# Tuning a nanobody against a Post-SET domain-containing protein

The target is a Post-SET domain-containing protein from Sordariomycetes, possibly a single domain of it: MAPIKPHWVQPSHPDIQEVIVNEAAFTTKSISKISLPPFGLFAKLEFPPCTMAPKPTYATVQMDRDKHFDLNSDLLYINHSCEPSLIFDTSSMTVIAGPKGLKPGDELTFFYPSTEWYMAQPFDCLCGAPTCRGRIAGARDMTSAQLEGMWLNRHIRDLLEERDAGLKAKQEANGTDGTDGTNGTDGTDGTGRVNGVDAAPKADPAPAPAGAQRRGPTSRELSGEMGGDTAVQV

The starting nanobody, numbered sequentially rather than by an antibody scheme: QLQLVESGGGLVQAGGSLRLSCTASGSIGYAGWFRQGPGKEREFVASISSDGSSTYYVDSVKGRFTISRDNAKNTLYLQMNSLKSEDTAVYYCAALVYSVDESGVHWGKGTRVTVSS

The predicted pose of the binder on its target:
């Protein structure tokens, strides 16, 4: 699949967002041009320019259990942070300032697991925040501890509840001696001994040593615009 | 439609305390308190994450005000201690909602706090 090329007029949000490109480092970041109080409206996610995507890609945002959309604007360049400045609220289809508010010069970021149930390419977060959650994946493949305290969209919260209920049922069945009263209501989830993760990822190499603090990959890096084609997993 | 109802406002002497409550008719996400003093714009006071684990405050209230929540009761609280005349305002709660049919942030109608010196 070829990299996504901007087919929209850039800048798409000149009054609220500045995209800074560092071609030598293959990074981008988005900077706020405005002040907002906590929960202030940054942008609406309107159709158009957004379009429904038939399948998830590295460039889509998940809006519901099984629905995804393309942003088709510079909002695509909003990076991940474990201390995000923004919330993508897919219930209202808005982007709003988080509980700290927003000032000009702040980096525009959101918590990717707050919208994404599954991510084909997990990454080690370089956001540098004291509360950094380490390895970032879709919420399906993150622990309850990694997600604690984060605002999560309704479809993510519902899916986590279902996963955790399934894990509890499997845990009780595995520990049952005949007196536990296993309900049997899990039904059709016949997957083996899964700890709330779909399947164990392939074994990773030894962890890289701690280096300089770095933010996570940008949406532009994930789209392959800076470094060539990115494989689509789903 | 989600409703947010504040209570607990009133007249209090400087140095005194009040506890504000905001009861929601349904589940709420991130939430916060704002206030509007006489002749002033509405300003941020405090906010809290959906599970209550992270809180944020404007500098003028740090150490004096504490935001908290009880999600089983859909209720947000603001404990206000060491009140000053500058804290006199109408206090509003605000919350993100999870309804597909509504805009993200909902506001209460406010509760008046008057701090006499």

Every structure and binding outcome here is predicted, and none has been measured.

## CDR2, CDR3 and the framework

What do threonine in place of Ser49 and glycine in place of Ser54 do in the nanobody's CDR2?

They are predicted to improve binding greatly, and this mutant becomes the reference, the design on which further changes are made. Ser49 grazes target Gly149, Thr49 grazes target Pro99, and neither residue at 54 makes lasting contact. The binder's Ser103 gains a hydrogen bond to target Asp89, but the local contacts hardly explain so large a gain.

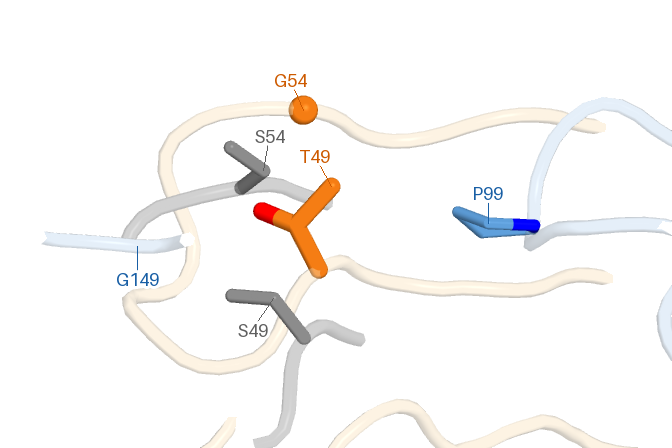
Threonine in place of Ser49 and glycine in place of Ser54, with old side chains gray, new ones orange, and target Pro99 and Gly149 blue. These views use one predicted model apiece and draw its polar contacts as dashes; the discussion ignores those that don't recur across predictions.

How does tryptophan in place of Val105 fare, late in CDR3?

It is predicted to be very damaging and is dropped. Valine rests against target Phe39, whereas the mutant has no reliable placement, perhaps because the indole is too bulky.

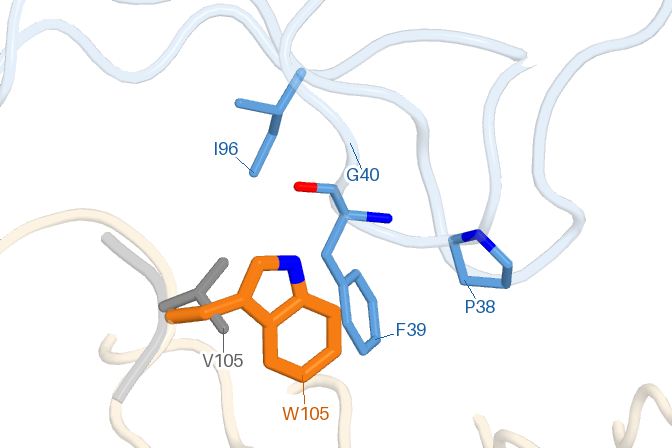
Tryptophan in place of Val105, overlaid on the reference pose, with target Pro38, Phe39, Gly40 and Ile96.

What follows from isoleucine in place of Ser47, bordering CDR2, and glutamate in place of Tyr98 in CDR3?

The pair is predicted to impair binding, so the reference stands. Ile47 adds contact with target Phe39 but lacks serine's hydrogen bond to the target's Pro99 backbone. Glu98 forms a salt bridge with target Arg157 while leaving target Trp151, and the binder's Ser103 loses its hydrogen bond. The gains apparently do not cover the losses.

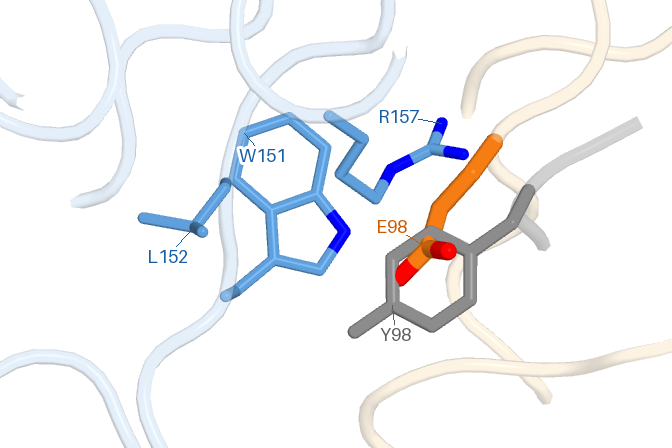
Glutamate in place of Tyr98, with target Trp151, Leu152 and Arg157.

And glutamate in place of Ser47 with phenylalanine in place of Tyr98?

Severe damage to binding is predicted, and neither change is kept. The complex is too uncertain to show new contacts. A charge may sit poorly beside target Pro38 and Pro99, though tyrosine's hydroxyl disappears at the same time.

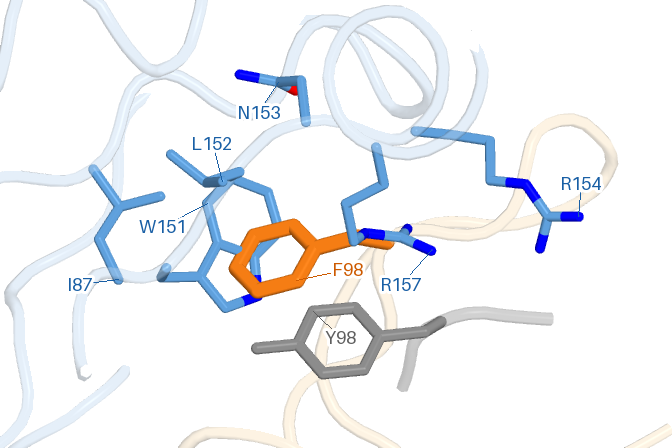
Phenylalanine in place of Tyr98, overlaid on the reference pose, with target residues including Trp151, Arg154 and Arg157.

## CDR3 near target Asp89 and Arg154

What is the effect of glycine in place of Ser103?

This is predicted to be advantageous and gives a new reference. Serine's hydrogen bond to target Asp89 gives way to glancing contact with target Asp89, Ser91 and Ser92. Glycine may let the loop turn more easily, with the neighboring Gly104 backbone bonding to that aspartate.

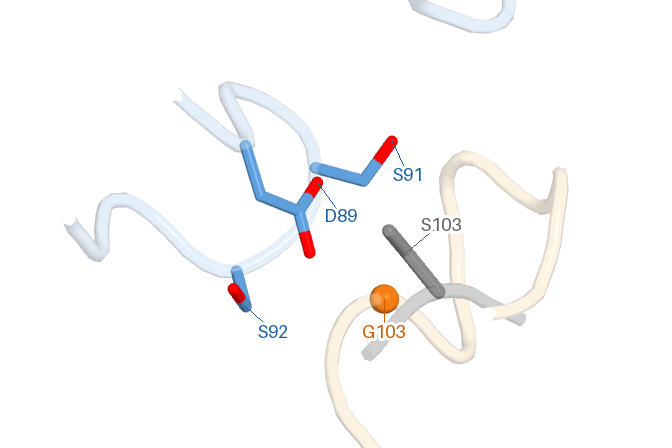
Glycine in place of Ser103, with target Asp89, Ser91 and Ser92.

How does the loop take tyrosine in place of Val100 and arginine in place of Gly104?

They are predicted to impair binding sharply and are discarded. Tyr100 keeps valine's contact with target Arg154 and adds a hydrogen bond. Arg104, however, loses the backbone bond to target Asp89 and forms no salt bridge. Losing glycine's flexibility is a plausible cause, though it is not isolated.

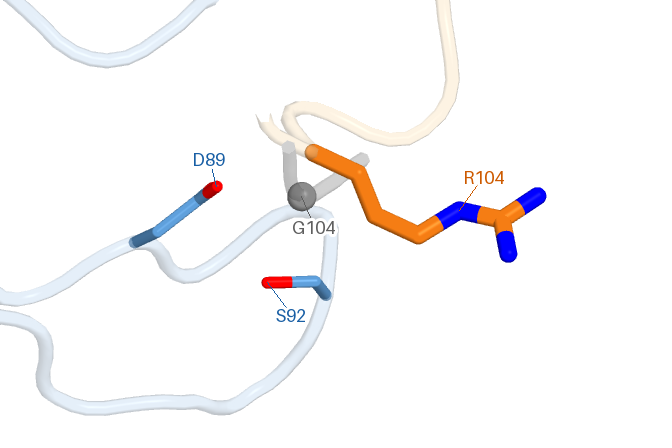
Arginine in place of Gly104, with target Asp89 and Ser92.

## Around target Phe39 and Trp151

What happens with isoleucine in place of Tyr30 in CDR1 and phenylalanine in place of Ser47?

The prediction is strongly damaging, leaving the reference unchanged. Tyr30 nestles among target Phe39, Ile87, Pro99 and Trp151 and bonds to the tryptophan's backbone, while Ser47 bonds to the proline's. Neither new side chain can make such bonds, which may be why no dependable complex emerges.

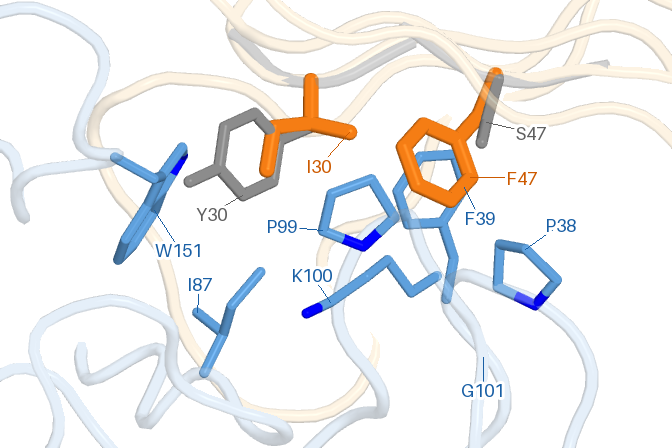
Isoleucine in place of Tyr30 and phenylalanine in place of Ser47, overlaid on the reference pose, with target residues including Phe39, Pro99 and Trp151.

What if CDR3 carries arginine in place of Tyr98, glutamine in place of Ser99 and leucine in place of Gly103?

Predicted binding is badly impaired, and all three are set aside. Tyr98 lies against target Trp151 and Arg157, while Ser99 and Gly103 only skim the target. The mutant's placement is uncertain, so repulsion from target arginines and crowding by leucine remain guesses.

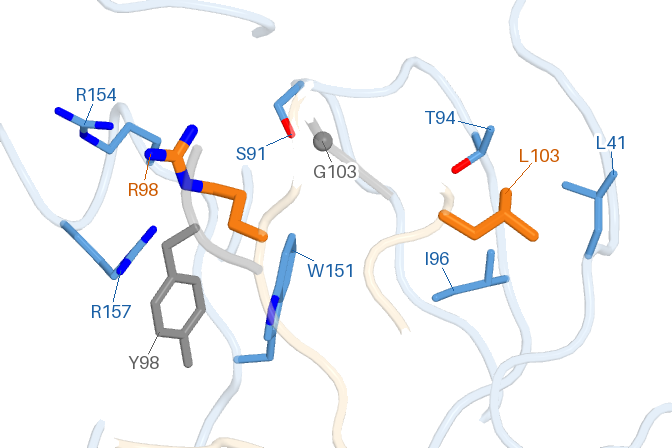
Arginine in place of Tyr98 and leucine in place of Gly103, with target residues including Ser91, Trp151, Arg154 and Arg157.

What about isoleucine in place of Gly32, just after CDR1?

This change alone is predicted to be highly damaging and is not retained. Glycine only brushes target Phe39, yet the mutant cannot be placed reliably. The absence of a side chain probably leaves room for that ring.

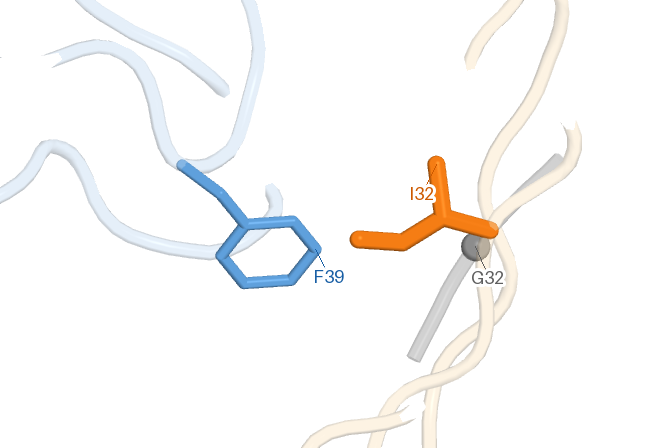
Isoleucine in place of Gly32, with target Phe39.

## The loops facing target Gly149 to Arg157

How do proline in place of Val97 and threonine in place of Val100 affect CDR3?

Together they are predicted to improve binding, and both join the reference. Pro97, like valine, lightly touches target Trp151, and Thr100 makes less contact with target Arg154 than valine does. The binder's Tyr98 gains a hydrogen bond to the target's Met150 backbone, suggesting a more favorable loop shape.

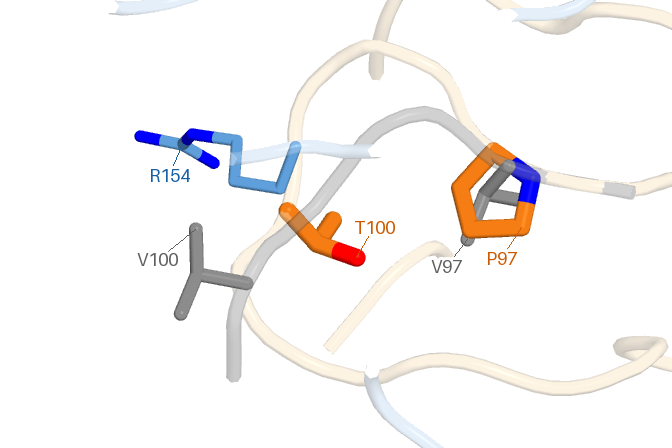
Proline in place of Val97 and threonine in place of Val100, with the old binder overlaid on the new pose and target Arg154 shown.

What comes of asparagine in place of Gly29 in CDR1, threonine in place of Tyr98 and threonine in place of Ser99?

The combination is predicted to be advantageous and becomes the reference. Where glycine grazes target Trp151, Asn29 presses against it and bonds to the backbone of target Gly149 and Met150. Thr98 gives up tyrosine's packing and hydrogen bonds, but position 99 goes from light contact to a backbone bond with target Arg157. Asn29 and Thr99 seem to share the tyrosine's former job.

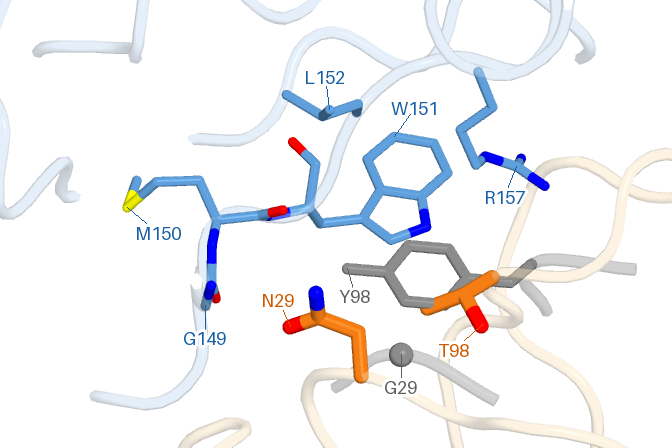
Threonine in place of Tyr98 and asparagine in place of Gly29, with target Gly149 to Leu152 and Arg157.

What results from glycine in place of Asn29, valine in place of Pro97 and proline in place of Thr100?

These are predicted to impair binding greatly, so the reference holds. The nanobody shifts, and the hydrogen bonds from these positions to target Gly149, Met150, Trp151 and Arg154 vanish, as does the one from binder Thr99. Pro100 leans on target Arg154, apparently too little compensation.

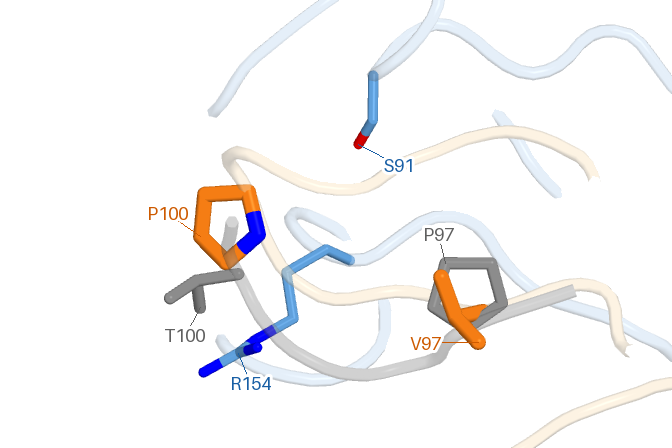
Proline in place of Thr100 and valine in place of Pro97, with the old binder overlaid on the new pose and target Ser91 and Arg154 shown.

How about glutamine in place of both Asn29 and Tyr30, with tyrosine in place of Thr100?

This mutant is predicted to be severely damaging and goes no further. Gln29 stays against target Trp151 but moves its hydrogen bonding to the target's Leu152 backbone. Gln30 loses target Ile87 and Pro99, and Tyr100 trades the backbone bond to target Arg154 for packing there and on target Ser91. Any of these could contribute.

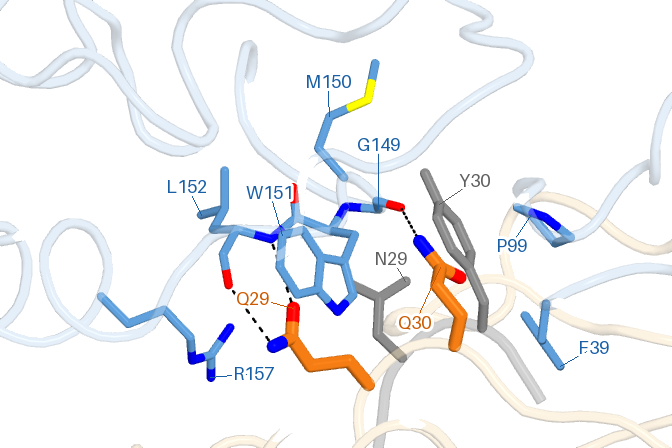
Glutamine in place of Asn29 and Tyr30, with target residues including Phe39, Pro99, Trp151 and Leu152.

What do threonine in place of Asp51 in CDR2 and tyrosine in place of Thr98 bring?

They are predicted to be tolerated, with no clear difference, and the reference stays. Thr51 grazes target Glu148 and Gly149, where aspartate has no lasting contact. Tyr98 meets target Arg157 more fully, and binder Asp101 gains a salt bridge to target Arg154. Losses elsewhere, including Asn29's bond to target Gly149, may cancel these gains.

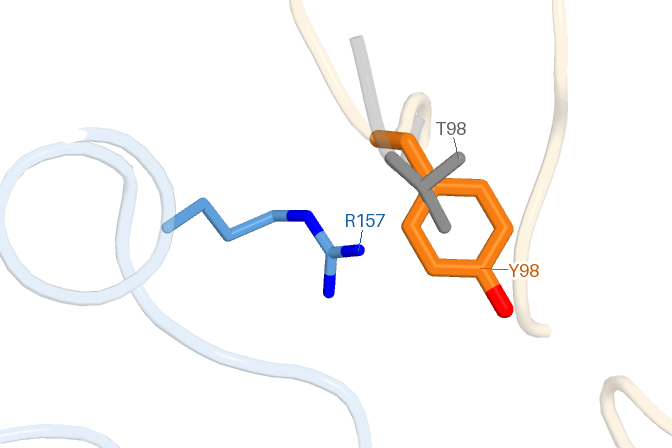
Tyrosine in place of Thr98, with target Arg157.

How does the nanobody respond to phenylalanine in place of Ile48, at the start of CDR2, and arginine in place of Pro97?

A large impairment is predicted, and neither is adopted. Ile48 only skims target Pro99, while Pro97's backbone bonds to target Trp151. With no trustworthy complex for the mutant, the contacts cannot say which change matters.

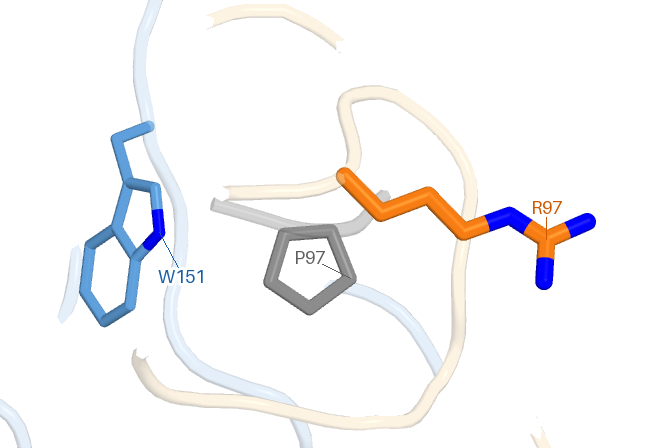
Arginine in place of Pro97, with target Trp151.

## The whole interface

The best design carries Asn29, Thr49, Gly54, Pro97, Thr98, Thr99, Thr100 and Gly103. Its interface is confidently modelled, and it is predicted to bind far better than the start: QLQLVESGGGLVQAGGSLRLSCTASGSINYAGWFRQGPGKEREFVASITSDGSGTYYVDSVKGRFTISRDNAKNTLYLQMNSLKSEDTAVYYCAALPTTTDEGGVHWGKGTRVTVSS

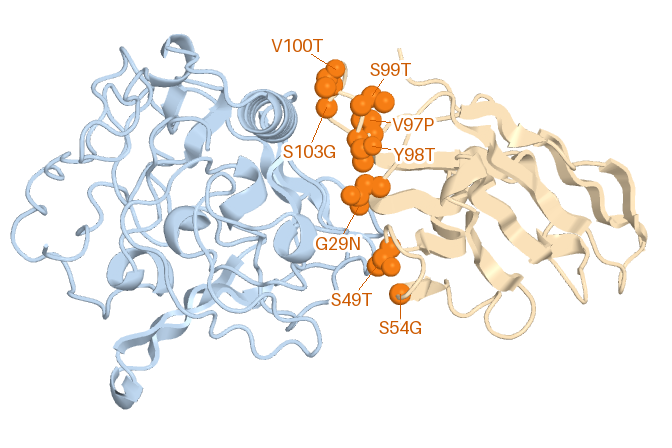
The final complex, with the target pale blue, the binder pale orange and side chains that differ from the start as orange spheres.

The predictions favor a hydrophobic cradle for target Phe39, built from binder Tyr30, Phe34, Ala94, Leu96 and Val105, with Gly32 apparently leaving space. Aromatic rings cover nearby prolines, with binder Phe44 on target Pro37 and Pro38 and binder Tyr56 on target Pro99.

Around this core, they favor compact polar side chains that reach the target's backbone, namely Asn29 and Ser47. CDR3 hydrogen-bonds through its own backbone at Pro97, Thr99, Thr100 and Gly104, and glycine is favored at 103. With Asn29 and Thr99 present, a ring at 98 appears optional.

The clearest things to avoid are isoleucine at binder position 32 and tryptophan at 105, probably because of their bulk. Larger residues at 47, tyrosine at 100 and loss of Tyr30 or Gly104 are also disfavored, though that evidence comes only from combined changes.